User: Which surface does this 90-residue minibinder cover on its target, a non-specific serine/threonine protein kinase from Protostomia?

Target: MERLRSSQNREVRIGNYKVVRKIGCGSFGDIYLGIYIHSGERVAIKVESSKVRHPQLNYERRIYRALRPAHGLPRIRYFHKEEHYQAMVMDLLGPSLERLFQFCERAFTIKTVLLLAEQMLRRVEYVHNRGFLHRDIKPDNFLMGLGTMSKQVYLIDFGLSKKYLDITTGVHIPYREERSLTGTARYASIGAHAGVESARRDDMVAVGYVLMYFNRGSLPWQDLKASTKQQKYERIHEKKISVSIEVLCEGFPCEFTMYLNYCRGMGFYDKPNYDFICRMFRMLRNGLNLRPGLIYDWDMLMMKFHNTQKNPGIGMRVFPPKQKEDDGISGEPIIKDEKCNFWP

Starting binder: MSEEIKEYLEWMAESYDFDEMIEIAEQVFDDPEAIEQLKKFLELIAKKKGGKKELSSMTAKELKILLDALSQKDSKSFAKAIEELEKENK

This is the structural model for those sequences.
């Protein structure tokens, strides 16, 4: 297997970027911290072996290119392809909402949830208005920014994305069934489990499940046991059907029930009313008479950092880097010939 | 200290300046004297750093003193932190 030249040192390069160290791994490759040699600016570098069964990196690059210019998406700075690997250099971002949720002991206040909801919906709206579905909405794919952008939510990981609309002609992809489940089972819509082609409504349902995950600390279909992955997905599907939206949202503001009922009532071709939904959550936030400003629950964690050093297990948790595995679907391969018809 | 906690702290240090830290403290602390002492501590640091008001300008020792005082959330802890910082300057 060809890999980046060894070692922790600054001599390994991709274009004008030094590779410093591994900072994570995704479903299809490793992610490294890089440094632009002329300015010292830090970047993220995704690396994918040419030997992987279903290469996704160039497809993801094309999606990012089609989505720019964008606020709230990382920029692609450089792409490098050679015989043994491909590399994509992109903006370095801050921690994911999943990591921040863990740091907050899996408990977000309603203020934090509502601030996130408005931004998450706007990121999804932007992608939808450019003719794409994300298809893997989850807390791990929303990252906070760096520095002056540290209050902004970014959406990442377009490896499973699909063009659903030709924005020039207005032609929407057709309704189809017998589709394999794409994305992460925990946040997938009931329709996706049933094999229905994904549409904007399915990304929107996934946002709703993420919001209820933040509200509740967990989802009722999380941690189900089964002998095989297929049996696990069936159990998750059955649990989603059996737990009504009203039960899922019990004890939380009714706006969450209204949101999920709205999403499930959408037709395959329907455009979500993003402005109405964002206003609904903003009005809820304003009506709760909460502290003003963009102060999230994790901003308060600075006040508890010393205790973490002395009393492990009270605030911030150490989690090992995720190795090419998640607690959802292991990922249906994206097969260009069947699922991606957005170029001539 | 774990690598994940170090990465989080580095992110926080890049994300906030002293004014934002004071804003957060004003929402968390009930003790006005503790807030005033925090302001004095941060002003002393800013003077030492040529007027820079960024957490990233602090040394690891200065940051530890600040975080120890923040965990206690009272004026006595910040007064001790100021004394420690002033002893370093001598």
């Amino acid at each position: 297997m060809e890999r980046l030249r060894s070692s922790q040192n600054r001599e390994v390069r991709i274009g004008n970027y030094k590779v410093v160290r591994k900072i994570g791994c995704g479903s299809f490759g490793d992610i490294y911290l890089g440094i632009y040699i002329h300015s010292g600016e830090r970047v993220a570098i995704k690396v994918e072996s040419s030997k992987v069964r279903h290469p996704q990196l160039n497809y993801e690059r094309r999606i990012y290119r089609a989505l720019r210019p964008a606020h709230g998406l990382p920029r692609i700075r450089y792409f490098h392809k050679e015989e043994h690997y491909q590399a994509m250099v992109m903006d370095l971002l801050g921690p994911s909402l999943e990591r921040l949720f863990q740091f907050c002991e899996r408990a977000f206040t309603i203020k934090t949830v509502l601030l996130l909801a408005e931004q998450m919906l706007r990121r999804v709206e932007y992608v939808h208005n450019r003719g794409f579905l994300h298809r893997d909405i989850k807390p791990d794919n929303f990252l906070m920014g760096l520095g002056t952008m540290s209050k902004q939510v970014y959406l990442i990981d377009f490896g499973l994305s699909k063009k659903y609309l030709d924005i020039t002609t207005g032609v929407h992809i057709p309704y189809r069934e017998e589709r394999s489940l794409t994305g992460t089972a925990r946040y997938a819509s009931i329709g996706a489990h049933a094999g229905v082609e994904s549409a904007r409504r399915d990304d929107m349902v996934a946002v709703g499940y993420v919001l209820m995950y933040f509200n509740r600390g967990s989802l009722p279909w999380q941690d189900l046991k089964a002998s095989t992955k297929q049996q696990k997905y069936e159990r998750i599907h059955e649990k989603k059907i059996s737990v009504s939206i009203e039960v899922l949202c019990e004890g939380f503001p009714c706006e969450f029930t209204m949101y999920l009922n709205y999403c499930r009532g959408m037709g395959f071709y329907d455009k979500p009313n993003y402005d109405f939904i964002c206003r609904m959550f903003r009005m809820l936030r304003n009506g709760l008479n909460l502290r003003p400003g963009l102060i999230y629950d994790w901003d308060m964690l600075m006040m508890k950092f010393h205790n973490t050093q002395k009393n492990p297990g009270i605030g911030m948790r150490v989690f090992p880097p995720k190795q090419k595995e998640d607690d959802g679907i292991s990922g249906e391969p994206i097969i260009k010939d069947e699922k991606c018809n957005f170029w001539p | 200290m774990s690598e994940e906690i170090k990465e989080y702290l580095e992110w926080m240090a890049e994300s906030y300046d002293f004014d934002e830290m004071i804003e957060i403290a004003e929402q968390v602390f009930d003790d006005p004297e503790a807030i005033e002492q925090l302001k004095k501590f941060l002003e002393l640091i800013a003077k030492k750093k040529g007027g820079k008001k960024e957490l990233s300008s602090m040394t690891a020792k200065e940051l530890k003193i600040l975080l120890d005082a923040l965990s206690q959330k009272d004026s006595k802890s910040f007064a001790k932190a100021i004394e420690e910082l002033e002893k370093e300057n001598k």

Expert: It covers a largely hydrophobic surface with charged edges. Binder helix 1 lies across target P95, F103, W298 and M302, while helices 2 and 4 meet the stretch from R291 to H306. All structures and outcomes here are computed predictions about the interface, not measurements.

User: Call the best design so far the parent sequence. Binder I5 touches target F305, and Q27 hydrogen-bonds to target R291 and touches I295. Does I5T with Q27G leave binding better or worse?

Expert: Neither; predicted binding is about equal, so the parent sequence stays. The binder shifts, T5 meets target F103, and G27 only grazes R291. A new salt bridge from binder E4 to target R99 may offset the lost hydrogen bond.

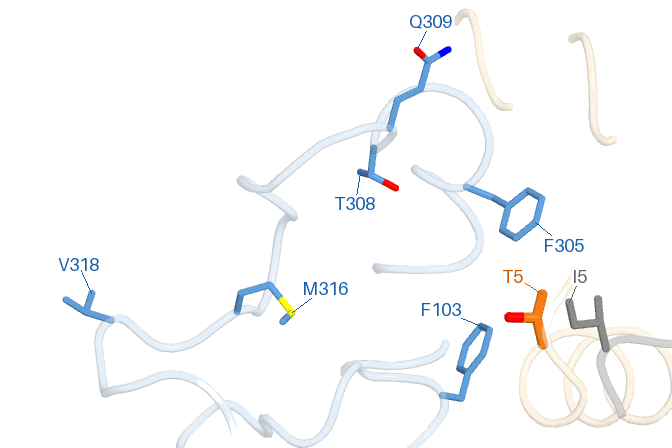
I5T near target F103 and F305, with the old side chain gray, the new one orange and target residues blue. Here and below, any dashes link polar atoms that lie close in one sampled model; a bond that most other predictions lack is treated as absent in the text.

User: Does Q27E, at that R291 contact, reduce binding when paired with E54L, in a binder loop with no steady target contact?

Expert: Yes, predicted binding falls, and both mutations are dropped. The variant has no reliable placement, so contacts cannot explain why.

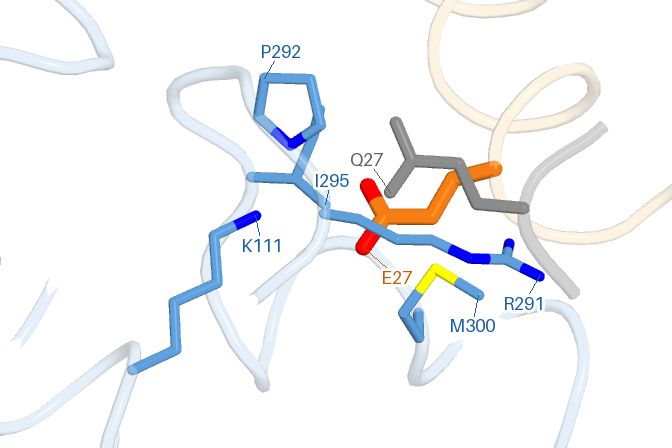
Q27E near target K111, R291 and I295.

User: In helix 1, W11 rests against target G94, P95, M144 and W298 and hydrogen-bonds to the G145 backbone, while M12 touches target M302. Tell me if W11L with M12H compromises binding.

Expert: No, modelled binding is intact, though the parent sequence stays. L11 merely brushes target R42, but in a shifted pose H12 hydrogen-bonds to target S150 and D299, and binder E20 pairs with target K151. These polar contacts may compensate for the lost ring.

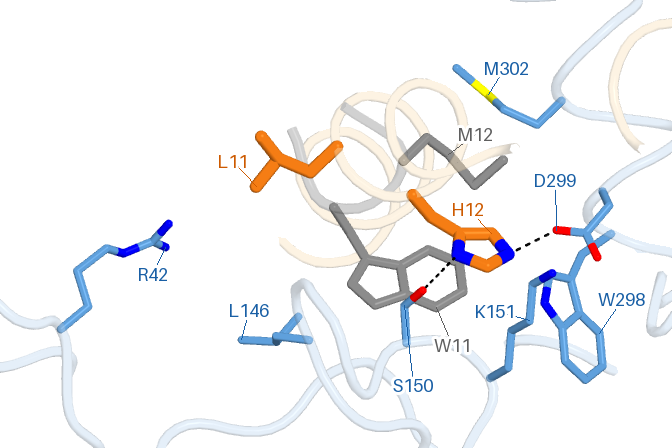
W11L and M12H near target R42, S150, D299 and M302.

User: Binder E14 forms a salt bridge with target R42. Is binding preserved, improved or reduced following E14W plus M12F at the M302 contact?

Expert: Reduced, by prediction, so neither is kept. No dependable pose emerges. Losing the charge pair or adding two bulky rings could be responsible.

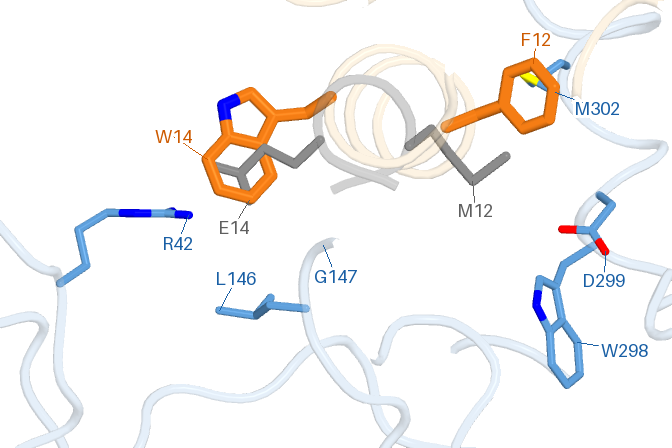
E14W and M12F overlaid on the parent pose, near target R42 and M302.

User: I24 in helix 2 sits against target I295, D299 and M303, and S71 in helix 4 touches target H306. True or false: I24D with S71R would outperform the parent sequence.

Expert: False, it is expected to underperform and is set aside. Its placement is uncertain. Aspartate seems ill suited to hydrophobic neighbours and acidic D299, but this round cannot separate the two mutations.

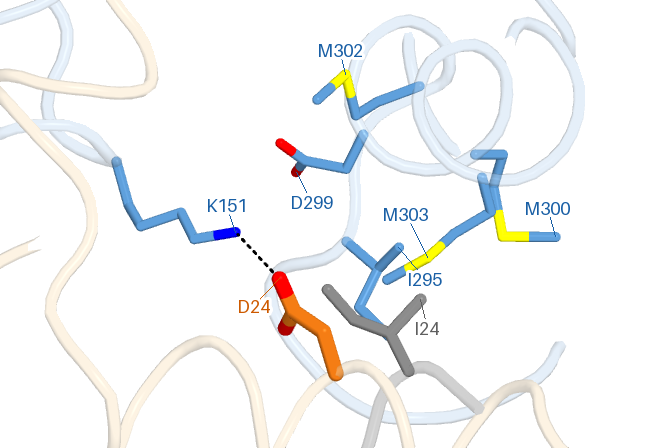
I24D near target I295, D299 and M303.

User: Binder loop residue Y16 hydrogen-bonds to target D299 and touches M302. Is binding better or worse with Y16K plus Q27W at the R291 contact?

Expert: Worse, in the prediction, and the parent sequence stands. Both mutations replace hydrogen-bonding residues, which may matter, but there is no trustworthy pose to check.

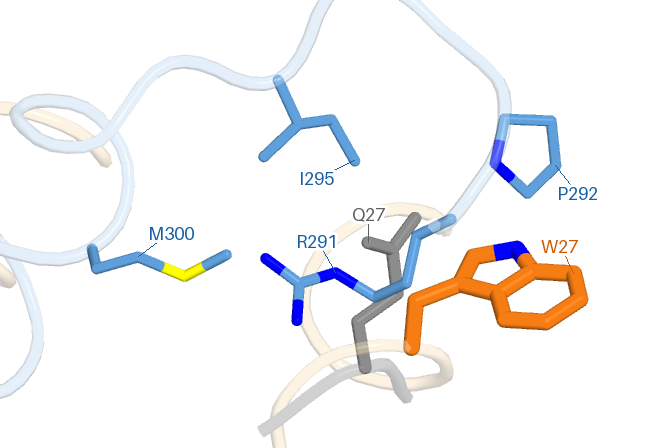
Q27W overlaid on the parent pose, near target R291 and I295.

User: Does I5R alone, replacing the helix 1 isoleucine against target F305, reduce binding?

Expert: No, it greatly increases predicted binding, and I5R joins the parent sequence. R5 reaches both target F103 and F305. The binder resettles, with Y8 now pressing against target W298 and M302, and W11 against S150. Arginine's long chain and flat cationic tip suit aromatic rings, so it plausibly spans two where isoleucine and threonine each reach one.

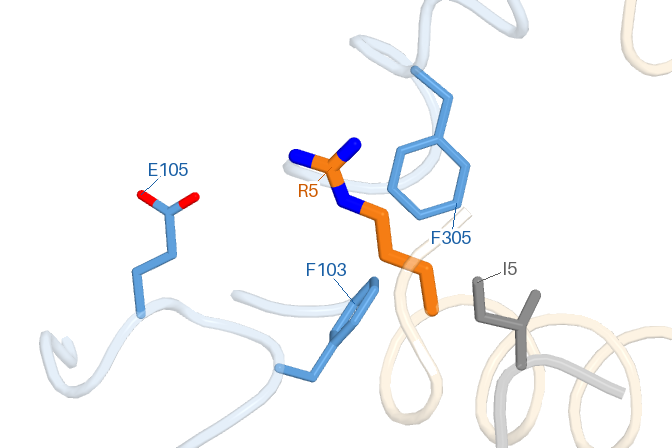
I5R near target F103, E105 and F305, with the old binder overlaid on the new pose.

User: Binder S15 now hydrogen-bonds to the target G147 backbone, and E20 in helix 2 grazes target S150 and K151. Tell me if S15A with E20R compromises binding.

Expert: Yes, modelled binding is compromised, so both are discarded. R20 forms a salt bridge with target D299 but lies near positively charged K151. The pose moves, parting binder R5 from target F103 and W11 from M144 and G145. Charge repulsion or the missing serine hydroxyl could contribute.

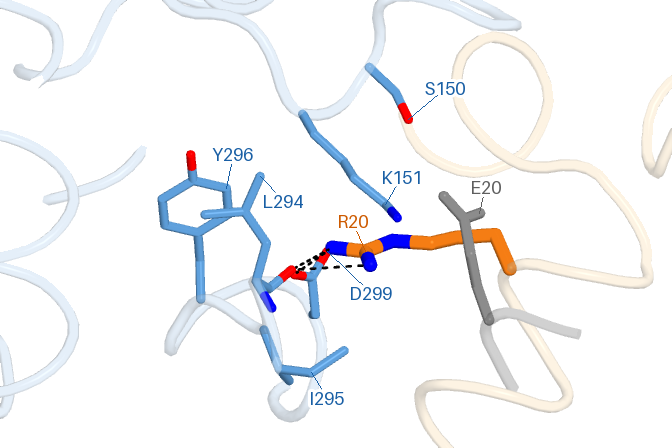
E20R near target K151, L294 and D299.

User: E23 in helix 2 leans on target I295. Is binding preserved, improved or reduced following E23Y?

Expert: Sharply reduced, by prediction, so E23 stays. No reliable pose results, and that modest original contact does not explain so large a loss.

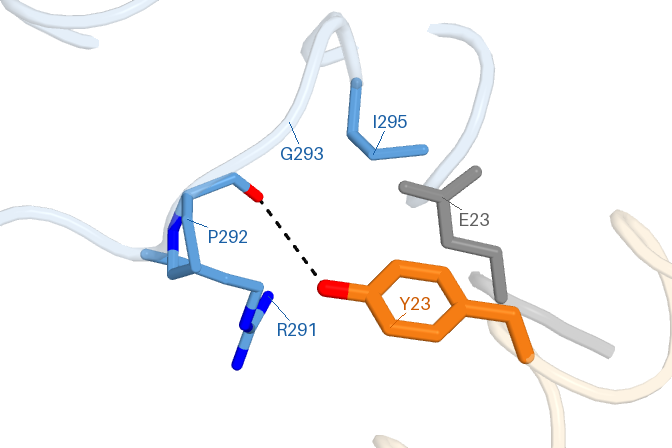
E23Y near target R291, P292 and I295.

User: Binder Y8 contacts target F103, W298, M302 and F305, hydrogen-bonding to D299 and the W298 backbone. E10, also in helix 1, has no steady contact. True or false: Y8I with E10Y would outperform the parent sequence.

Expert: False, it is predicted to underperform and is not kept. I8 moves toward target P95, R99 and L100 without those hydrogen bonds, while Y10 still has no steady partner. Losing Y8 is the likelier cause, though it is not isolated.

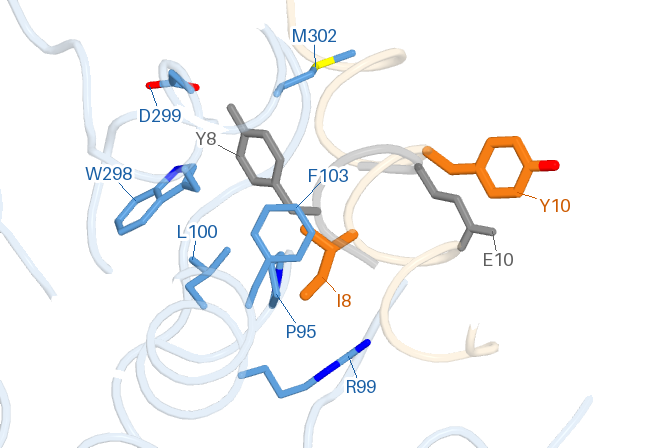
Y8I and E10Y, with target P95, F103, W298 and D299.

User: Binder M12 still touches target M302. Does M12F alone leave binding better or worse?

Expert: Worse, as modelled, so methionine stays. F12 keeps that contact, but the pose shifts, and binder M21 loses target M302 while Y16 loses S150. A rigid ring may fit here less easily than a flexible chain.

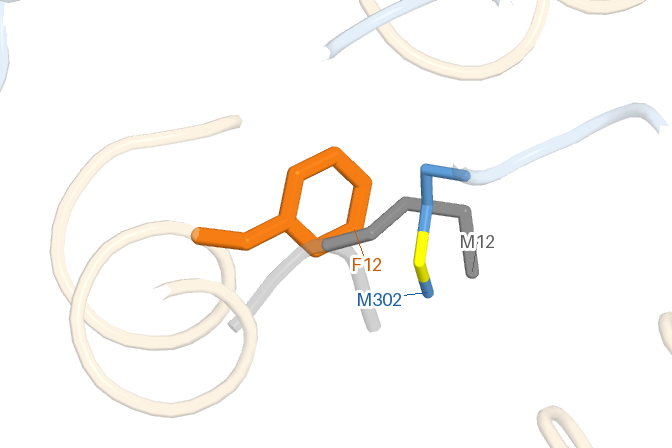
M12F beside target M302.

User: Binder Y16 now lies against target S150 and hydrogen-bonds to K151 and D299. Does Y16I reduce binding?

Expert: Yes, predicted binding drops steeply, and Y16 is retained. I16 touches target M302 instead, and binder S15 lets go of G147. Isoleucine lacks tyrosine's reach and hydroxyl, which this polar patch probably favors.

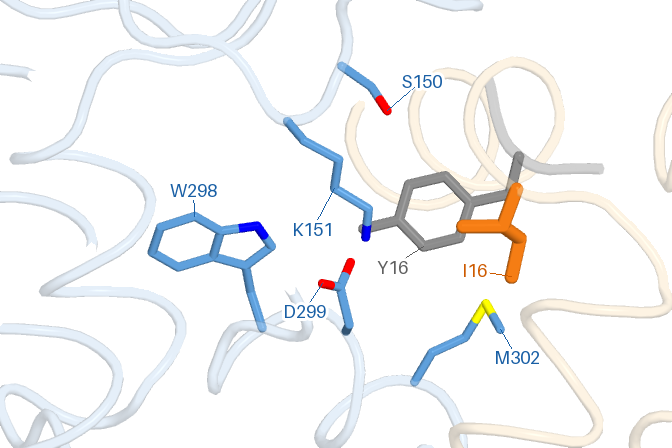
Y16I near target S150, K151, D299 and M302.

User: Binder Q27 now touches target R291 and I295 and hydrogen-bonds to the P292 backbone. Tell me if Q27E compromises binding when combined with Y8F, at the W298 and D299 contact.

Expert: Yes, severely in the prediction, so neither carries forward. F8 keeps hydrophobic contacts but loses both hydrogen bonds, and E27 trades its backbone bond for a salt bridge with target K111. The missing hydroxyl is a plausible cause, yet Q27E also appears in an earlier losing pair.

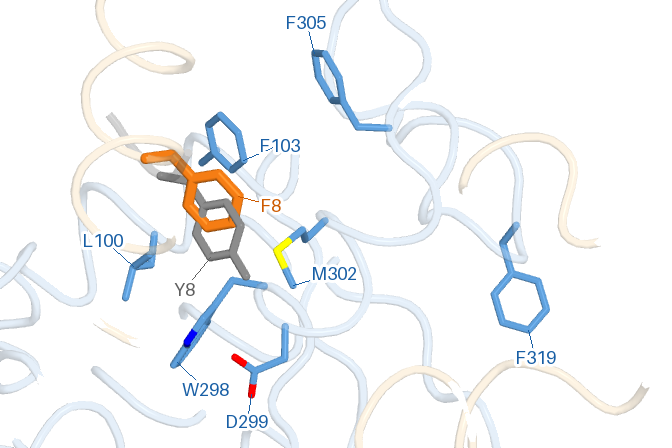
Y8F near target L100, F103, W298 and D299.

User: Is binding preserved, improved or reduced following S15L, where helix 1 meets the backbone of target G147?

Expert: Greatly reduced, as computed, so serine stays. The pose is unreliable, but leucine cannot make the side-chain hydrogen bond and may crowd the target loop. The earlier loss with the S15A pair is also consistent with a role for the hydroxyl.

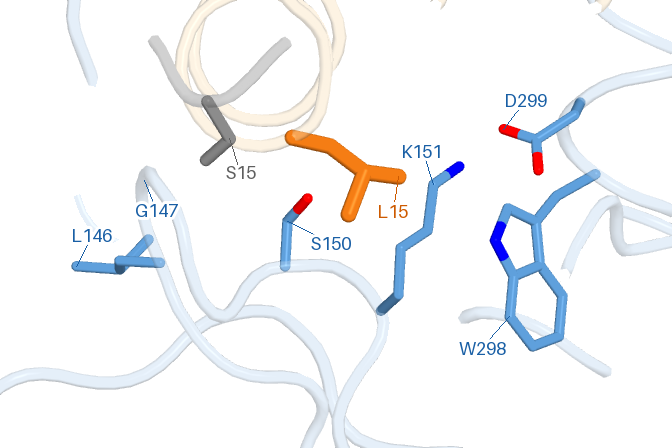
S15L overlaid on the parent pose, near target G147 and S150.

User: E4 in helix 1 forms a salt bridge with target R99 and touches Q102 and F103. V28 in helix 2 touches target M300 and M303. True or false: E4Y with V28A would outperform the parent sequence.

Expert: True, it is predicted to bind better, and both mutations are kept. Y4 lies against target R99, Q102 and F103, A28 retains only M303, and binder E7 gains contact with P95 and R99. Tyrosine's broad face may outweigh the lost salt bridge, but neither mutation is tested alone.

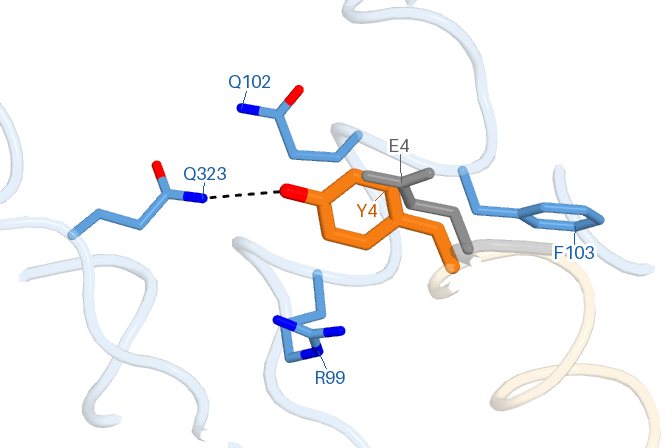
E4Y near target R99, Q102 and F103.

User: Which design is best overall?

Expert: The one carrying E4Y, I5R and V28A, which has a confidently modelled interface and is predicted to bind far better than the start.

Its sequence: MSEYRKEYLEWMAESYDFDEMIEIAEQAFDDPEAIEQLKKFLELIAKKKGGKKELSSMTAKELKILLDALSQKDSKSFAKAIEELEKENK

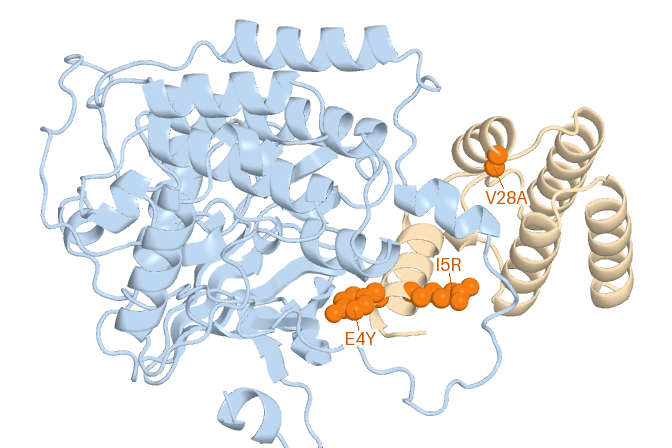
The whole final complex, with the target pale blue, the binder pale orange and side chains that differ from the start as orange spheres.

User: What does this target want from a binder?

Expert: The predictions favor a helix 1 with arginine at position 5, spanning target F103 and F305, flexible methionine at 12, and small, hydrogen-bonding serine at 15, followed by tyrosine at 16 reaching target D299. Paired mutations suggest, less firmly, tyrosines at 4 and 8. Binder W11 makes broad contact, though leucine is tolerated there alongside M12H.

In helix 2, they favor glutamate over tyrosine at 23 and, more tentatively, a hydrophobic residue at 24, with alanine sufficient at 28. They disfavor phenylalanine at 12, leucine at 15 and isoleucine at 16. On paired evidence only, they also caution against removing the Y8 hydroxyl, placing positive charge at 20 beside target K151, or putting acidic residues at 24 or 27.